Q: How does a nanobody grip a helical surface where hydrophobic patches lie beside charged side chains? The target is an RNA polymerase sigma-70 region 2 domain-containing protein from Mucilaginibacter.

Target sequence: MKTTPAEQELIKAIARRDVAGAASLYDQYAGKLFKIICCSIADQQLAVAVLEETMLYIWNNCKDYHKQDSRLLLWMAGVARQMARKRVQSQQGSA

Starting nanobody: DVQLQASGGGSVQAGGSLRLSCVASQNIVGFAVLGWYRQVPGSQRERVALIFRDRTDYAGSVEGRFTISRDNAKNSIYLQMNNLKPEDSAVYYCRASLHRAYWGQGTQVTVSS

The predicted pose of the binder on its target:
């Protein structure tokens, strides 16, 4: 449940729409989130598309992160899992 | 995976201009963090310019002289380099951050005094 100063600084940079913050977000977390997405999406092209949705959601909704409830990676992993589940369900259930 | 093809380098006199181009093999330009880096032999690559969505950032040494832009329909990013100085001579690399970093092969810029 304890957010680090580095995580807090990243969230502030994203909230300011700082491009260096976007670079830091991608460099630190995108690979980890991609691995999580690949746990349920085998098609690499689709997994990349879900990652893009995940990263944009985080970029646009960083204010929804509740630092008292979880570490930043855990919150982002939750977003990634949700996006992946949603994509899998829409492909299975759209018949 | 993603291939990046950089072009547009060359030799110019100080005060001149060049425009660098980088074409991605996949439609990622709208969503990735994109940038230009440069490297002089014996030094680390330095960040020159970044673009993400509608926002840009520049190294202080090039601010006001260089402009990064993108064209999502062409999967391309550009670096317009004006008022070039001998200190700008380097190999320029485009970079895309997605699930990993992708680098272009580099294009040489040489500015003579």
């Amino acid at each position: 449940m304890k957010t680090t100063p580095a995580e807090q600084e990243l969230i502030k940079a994203i909230a300011r729409r700082d491009v260096a913050g976007a670079a830091s977000l991608y460099d630190q977390y995108a690979g980890k989130l991609f691995k999580i997405i690949c746990c349920s999406i085998a098609d690499q092209q689709l997994a990349v598309a879900v990652l893009e949705e995940t990263m944009l959601y985080i970029w646009n909704n960083c204010k929804d992160y509740h630092k008292q409830d979880s570490r930043l990676l855990l919150w982002m992993a939750g977003v990634a899992r949700q996006m992946a589940r949603k994509r899998v369900q829409s492909q299975q259930g759209s018949a | 995976d993603v291939q990046l093809q950089a072009s547009g380098g060359g030799s110019v006199q100080a005060g001149g201009s060049l425009r660098l181009s980088c074409v991605a093999s996949q439609n990622i330009v709208g969503f990735a963090v994109l940038g230009w880096y440069r490297q002089v032999p014996g030094s680390q690559r330095e960040r020159v310019a970044l673009i993400f969505r509608d926002r840009t950032d520049y190294a202080g040494s090039v601010e006001g002289r260089f402009t990064i832009s993108r064209d999502n329909a062409k999967n391309s990013i550009y670096l317009q380099m004006n008022n070039l100085k001998p200190e700008d001579s380097a190999v320029y690399y485009c970079r895309a951050s997605l699930h990993r970093a992708y680098w272009g092969q580099g294009t040489q810029v040489t500015v003579s005094s």

A: It has to cover the greasy patches without burying charges unpaired. All structures and binding outcomes here come from computation, not experiment. Residues are numbered sequentially along each chain, not by an antibody scheme.

Q: What happens with tryptophan in place of His99, in the binder's CDR3?

A: Computed binding goes up, and the change is kept. Histidine rests against target Phe34. Tryptophan also reaches target Val48 and Leu51, and its backbone hydrogen-bonds to that of target Gly31. The larger ring probably covers this hydrophobic patch more fully.

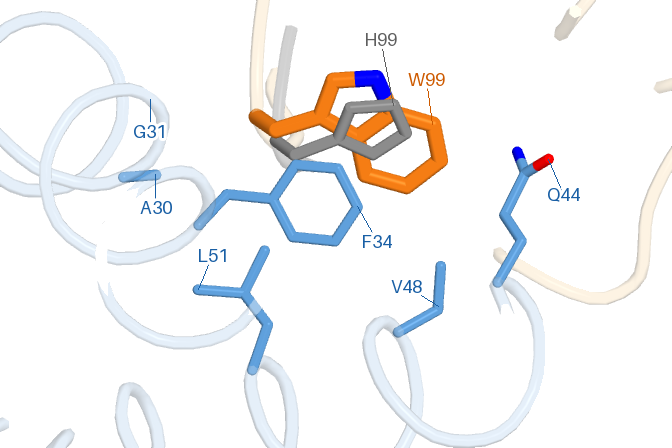
Tryptophan (orange) in place of His99 (gray), with target residues including Phe34, Val48 and Leu51 in blue. These views use one predicted model apiece and draw its polar contacts as dashes; a bond that most other predictions lack is treated as absent in the text.

Q: And proline in place of that Trp99?

A: The mutant scores far below the best design so far. No reliable pose emerges, so contacts cannot be compared. Proline restricts the backbone and lacks an amide hydrogen, which may disrupt the loop beside target Gly31.

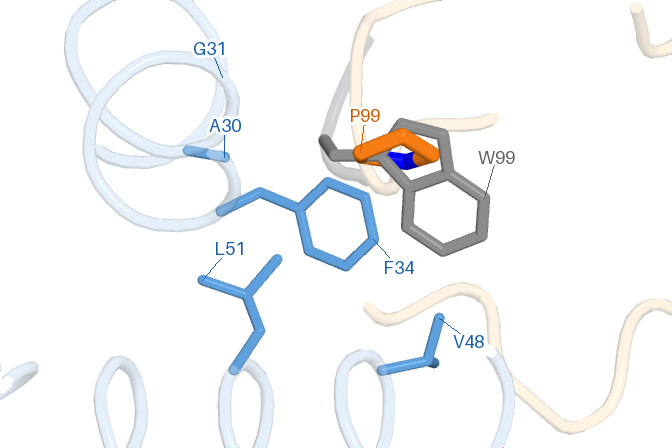
Proline in place of Trp99, with target Gly31 and Phe34.

Q: What about isoleucine in place of Val33 in CDR1, with phenylalanine in place of Ser97 in CDR3?

A: This pair is predicted to bind worse. Phenylalanine lies against target Ala23, Tyr26 and Asp27 but gives up serine's hydrogen bond to that aspartate. Position 33 loses target Ala23, and binder Phe31 and Phe52 lose contacts with target Tyr26. Crowding is plausible, from either change.

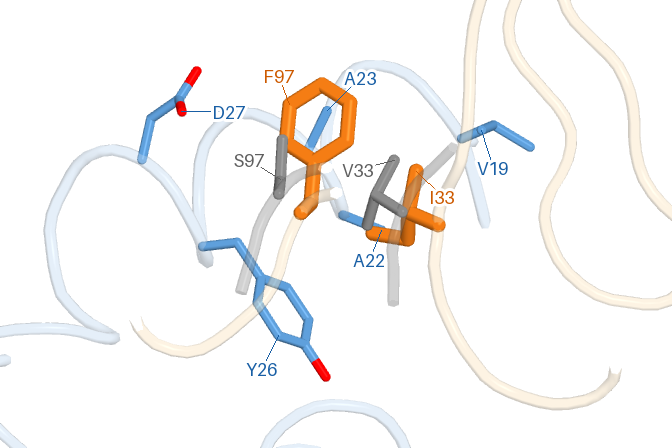
Isoleucine in place of Val33 and phenylalanine in place of Ser97, with target Ala23, Tyr26 and Asp27.

Q: In CDR2, alanine in place of Leu50 and asparagine in place of Arg53?

A: Computed binding goes down. Leucine covers target Val19 and Ala20, whereas alanine only grazes the valine. Asparagine loses arginine's contact with target Leu56. Binder Arg47 picks up target Ala20, apparently too little to compensate.

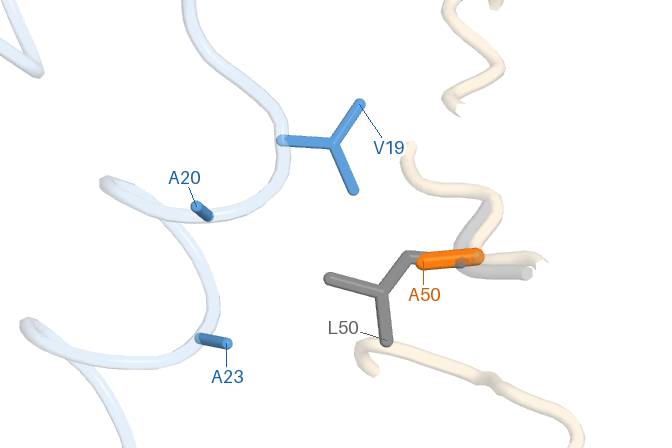
Alanine in place of Leu50, with target Val19 and Ala20.

Q: How does tyrosine in place of Asp57, also in CDR2, fare?

A: It scores far below the best design so far. Both residues merely brush target Val19, and binder Arg53 even gains a salt bridge to target Glu52, so the contacts do not explain the drop.

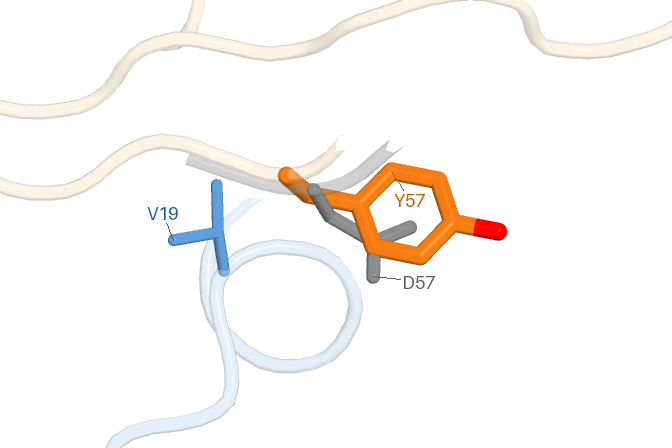
Tyrosine in place of Asp57, with target Val19.

Q: Serine in place of Trp99?

A: The mutant is predicted to bind worse. Serine keeps the backbone bond to target Gly31 and the contact with Phe34, but misses target Val48 and Leu51. Hydrophobic reach seems to matter here.

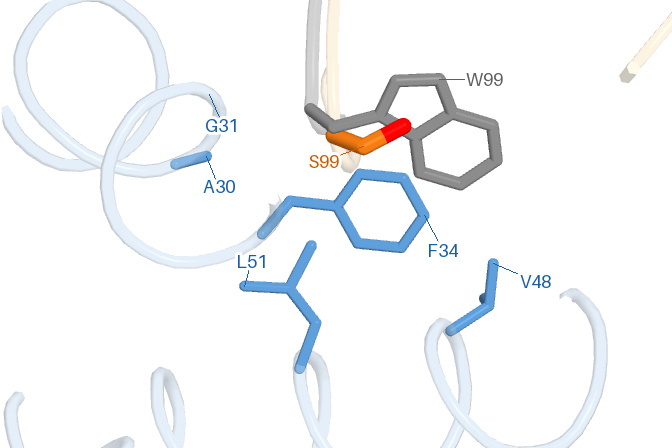
Serine in place of Trp99, with target Phe34, Val48 and Leu51.

Q: What comes of glutamate in place of Asp57, plus phenylalanine in place of Leu98 in CDR3?

A: Together they score above the best design so far, and both join Trp99. Glutamate, one carbon longer, hydrogen-bonds to the backbone of target Val19 and Ala20. Where leucine only skims target Tyr26 and Ala30, phenylalanine settles against target Tyr26, Leu51 and Glu52. Binder Arg53 also pairs with that Glu52, although Phe31 loses its bond to target Tyr26 and Trp99 leaves target Leu51. Neither change can take sole credit.

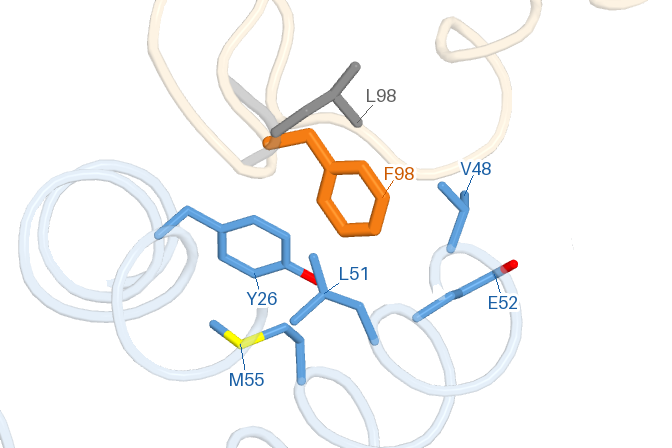
Phenylalanine in place of Leu98, with target Tyr26, Leu51 and Glu52.

Q: Tyrosine in place of Phe52 in CDR2, and lysine in place of Arg95 in CDR3?

A: Computed binding stays about level, and neither is kept. Tyrosine retains the contacts with target Ala22, Tyr26 and Trp59, adding a hydrogen bond to Tyr26, while lysine preserves the salt bridge to target Asp27. Each appears to do its predecessor's job.

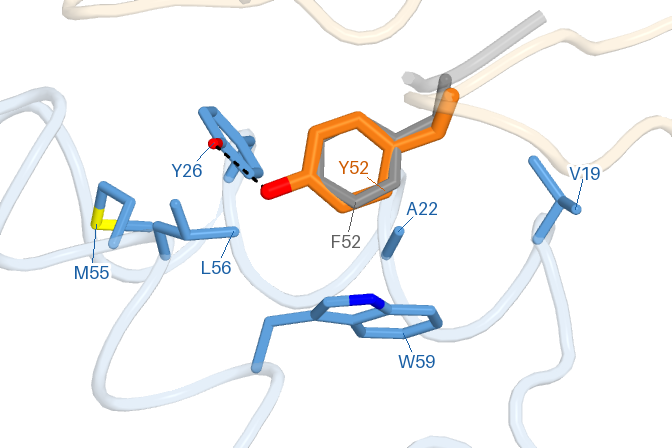
Tyrosine in place of Phe52, with target Ala22, Tyr26 and Trp59.

Q: What does glutamine in place of Ser97 do?

A: Computed binding goes far down. Glutamine presses against target Tyr26 and Asp27 without serine's hydrogen bond. Binder Leu50 also loses target Ala20, and Arg53 its salt bridge. Polarity alone seems insufficient; the side chain probably has to be small too.

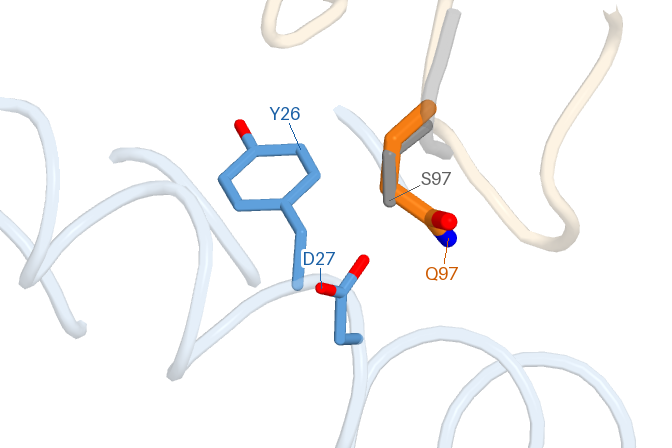
Glutamine in place of Ser97, with target Tyr26 and Asp27.

Q: Phenylalanine in place of Glu57?

A: That is predicted to bind far worse. The nanobody adopts a different pose, with position 57 against target Gln44, Gln45 and Val48. The ring cannot reproduce glutamate's hydrogen bonds and may fit poorly beside target Val19.

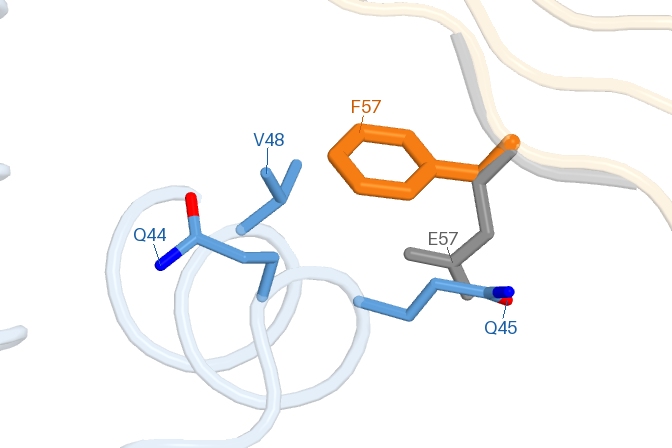
Phenylalanine in place of Glu57, with the old binder laid onto the new pose by target Gln44, Gln45 and Val48.

Q: And valine in place of Leu50?

A: It scores far below the best design so far. Valine still meets target Val19 but falls short of Ala20. Leucine's length seems important, though the penalty is large for so small a visible loss.

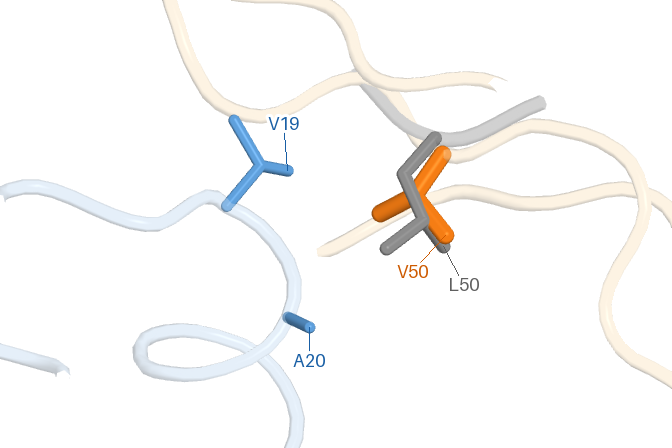
Valine in place of Leu50, with target Val19 and Ala20.

Q: Isoleucine in place of Trp99?

A: Predicted binding is about the same, so tryptophan stays. Isoleucine keeps target Gly31 and Phe34, trading Val48 for Leu51. A sizeable aliphatic side chain can apparently stand in for the ring.

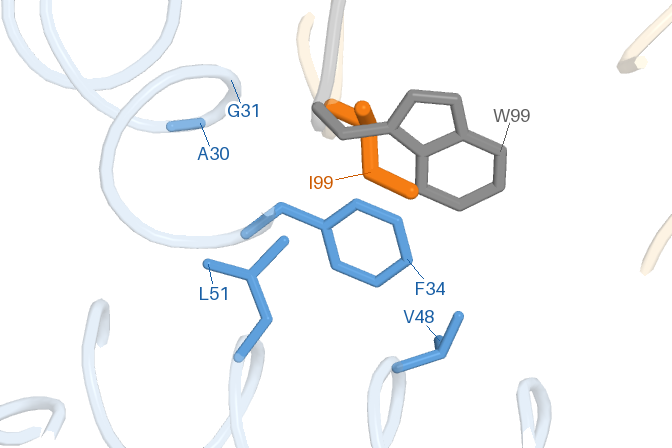
Isoleucine in place of Trp99, with target Phe34, Val48 and Leu51.

Q: What about proline in place of Glu57?

A: Computed binding goes down sharply. The hydrogen bonds to target Val19 and Ala20 vanish, and the pose again changes, putting this position by target Gln44, Gln45 and Val48. Proline may also distort the binder's backbone.

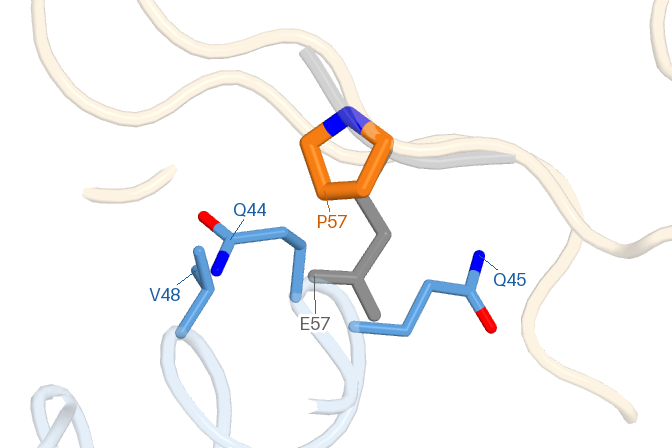
Proline in place of Glu57, with the old binder laid onto the new pose by target Gln44, Gln45 and Val48.

Q: Leucine in place of Phe31 in CDR1, with aspartate in place of Glu57?

A: The mutant scores about even and is not adopted. Leucine keeps target Glu52 but loses Val48, and aspartate hardly reaches target Val19. Glutamate's hydrogen bonds may therefore be dispensable, unless the leucine offsets their loss.

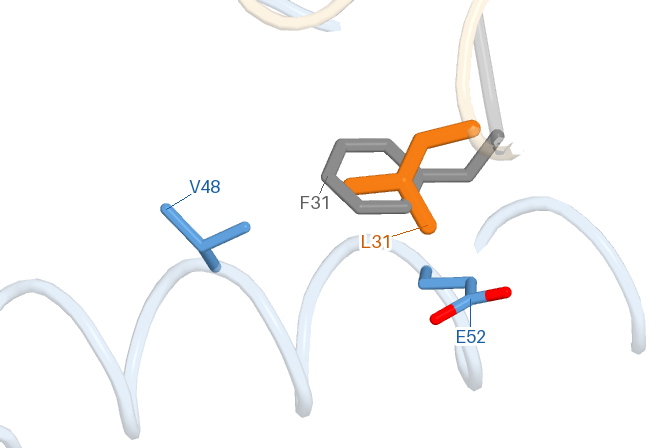
Leucine in place of Phe31, with target Val48 and Glu52.

Q: Glycine in place of Arg55, in CDR2?

A: It is predicted to bind far worse, with no dependable pose. The arginine lies against target Arg17 despite their like charges. Losing that packing, or loosening the loop with glycine, may outweigh any relief from repulsion.

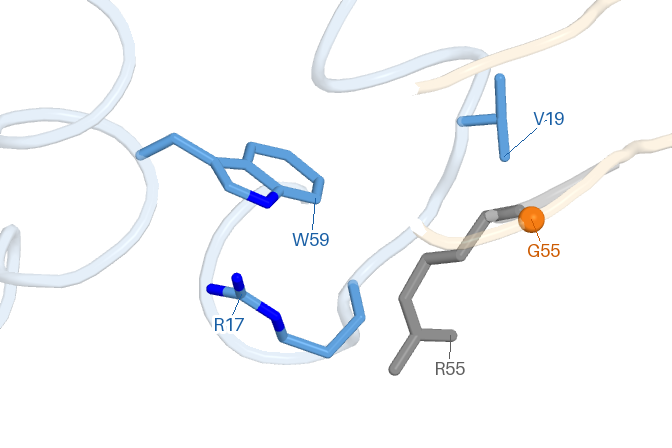
Glycine in place of Arg55, laid onto the earlier design's pose, with target Arg17, Val19 and Trp59.

Q: How about alanine in place of Phe31?

A: Computed binding goes up, and alanine is carried forward. It still touches target Glu52, while target Val48 passes from binder Phe31 to Phe98. Removing one ring may let the other sit better.

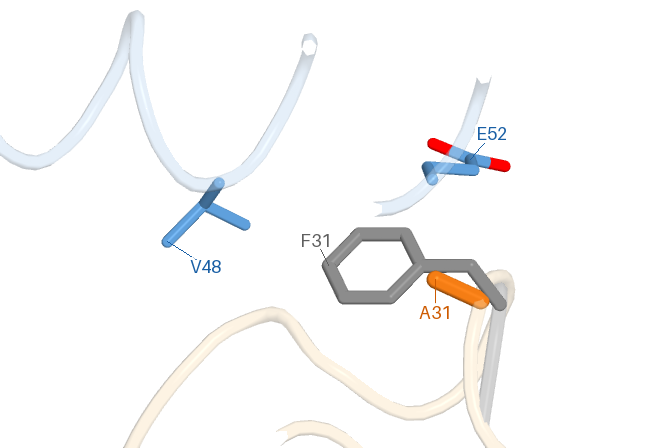
Alanine in place of Phe31, with target Val48 and Glu52.

Q: Glutamate in place of Gly30 in CDR1, and lysine in place of Arg53?

A: Computed binding hardly moves, and neither is retained. Glycine grazes target Glu52, while glutamate finds no lasting partner. Lysine keeps target Leu56 and adds a salt bridge to Glu52, with no evident net benefit.

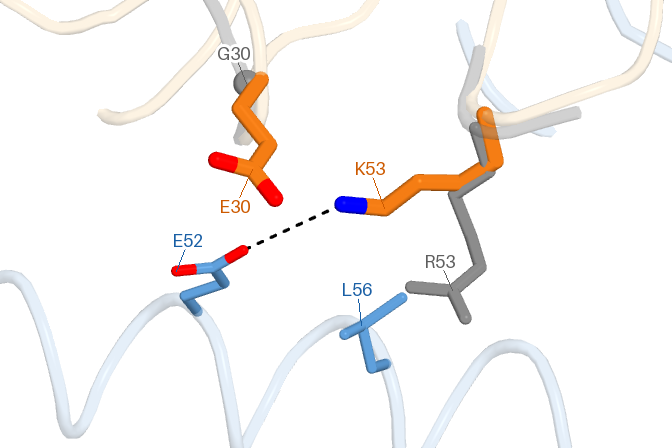
Lysine in place of Arg53 and glutamate in place of Gly30, with target Glu52 and Leu56.

Q: Histidine in place of Arg95, with valine in place of Trp99?

A: This mutant scores far below the best design so far. Histidine loses the salt bridge to target Asp27. Valine touches target Phe34 and Leu51, as the tolerated isoleucine does, so the lost bridge is the likelier cause, though neither change is tested alone.

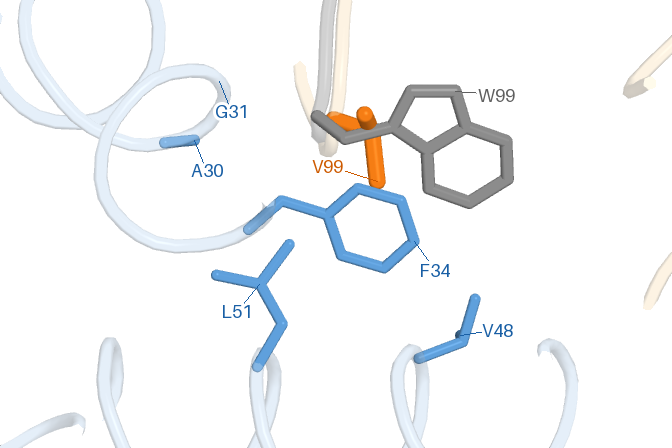
Valine in place of Trp99, with target Phe34, Val48 and Leu51.

Q: Which design comes out best overall?

A: The one carrying Ala31, Glu57, Phe98 and Trp99. It is predicted to bind far better than the start, with a confidently modelled interface.

Its sequence: DVQLQASGGGSVQAGGSLRLSCVASQNIVGAAVLGWYRQVPGSQRERVALIFRDRTEYAGSVEGRFTISRDNAKNSIYLQMNNLKPEDSAVYYCRASFWRAYWGQGTQVTVSS

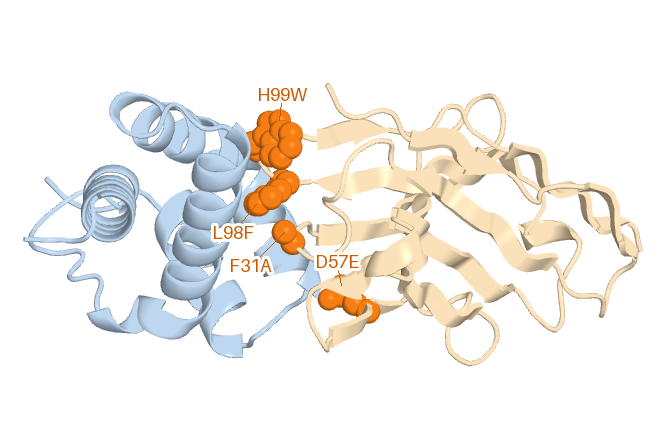
The final complex, with the target pale blue, the binder pale orange and side chains that differ from the start as orange spheres.

Q: So what does this target want from a binder?

A: The predictions favor large hydrophobic residues in CDR3: phenylalanine at 98 and tryptophan or isoleucine at 99, together covering target Tyr26, Phe34, Val48 and Leu51, with a small alanine nearby at binder position 31. Target Asp27 is best served by serine at 97 and a long, positive side chain at 95. In CDR2, they favor leucine at 50 over target Val19 and Ala20, an aromatic ring at 52, arginine at 55 and an acidic residue at 57.

They argue against proline at 57 or 99, aromatic rings at 57, glycine at 55, shorter side chains at 50 and bulk at 97.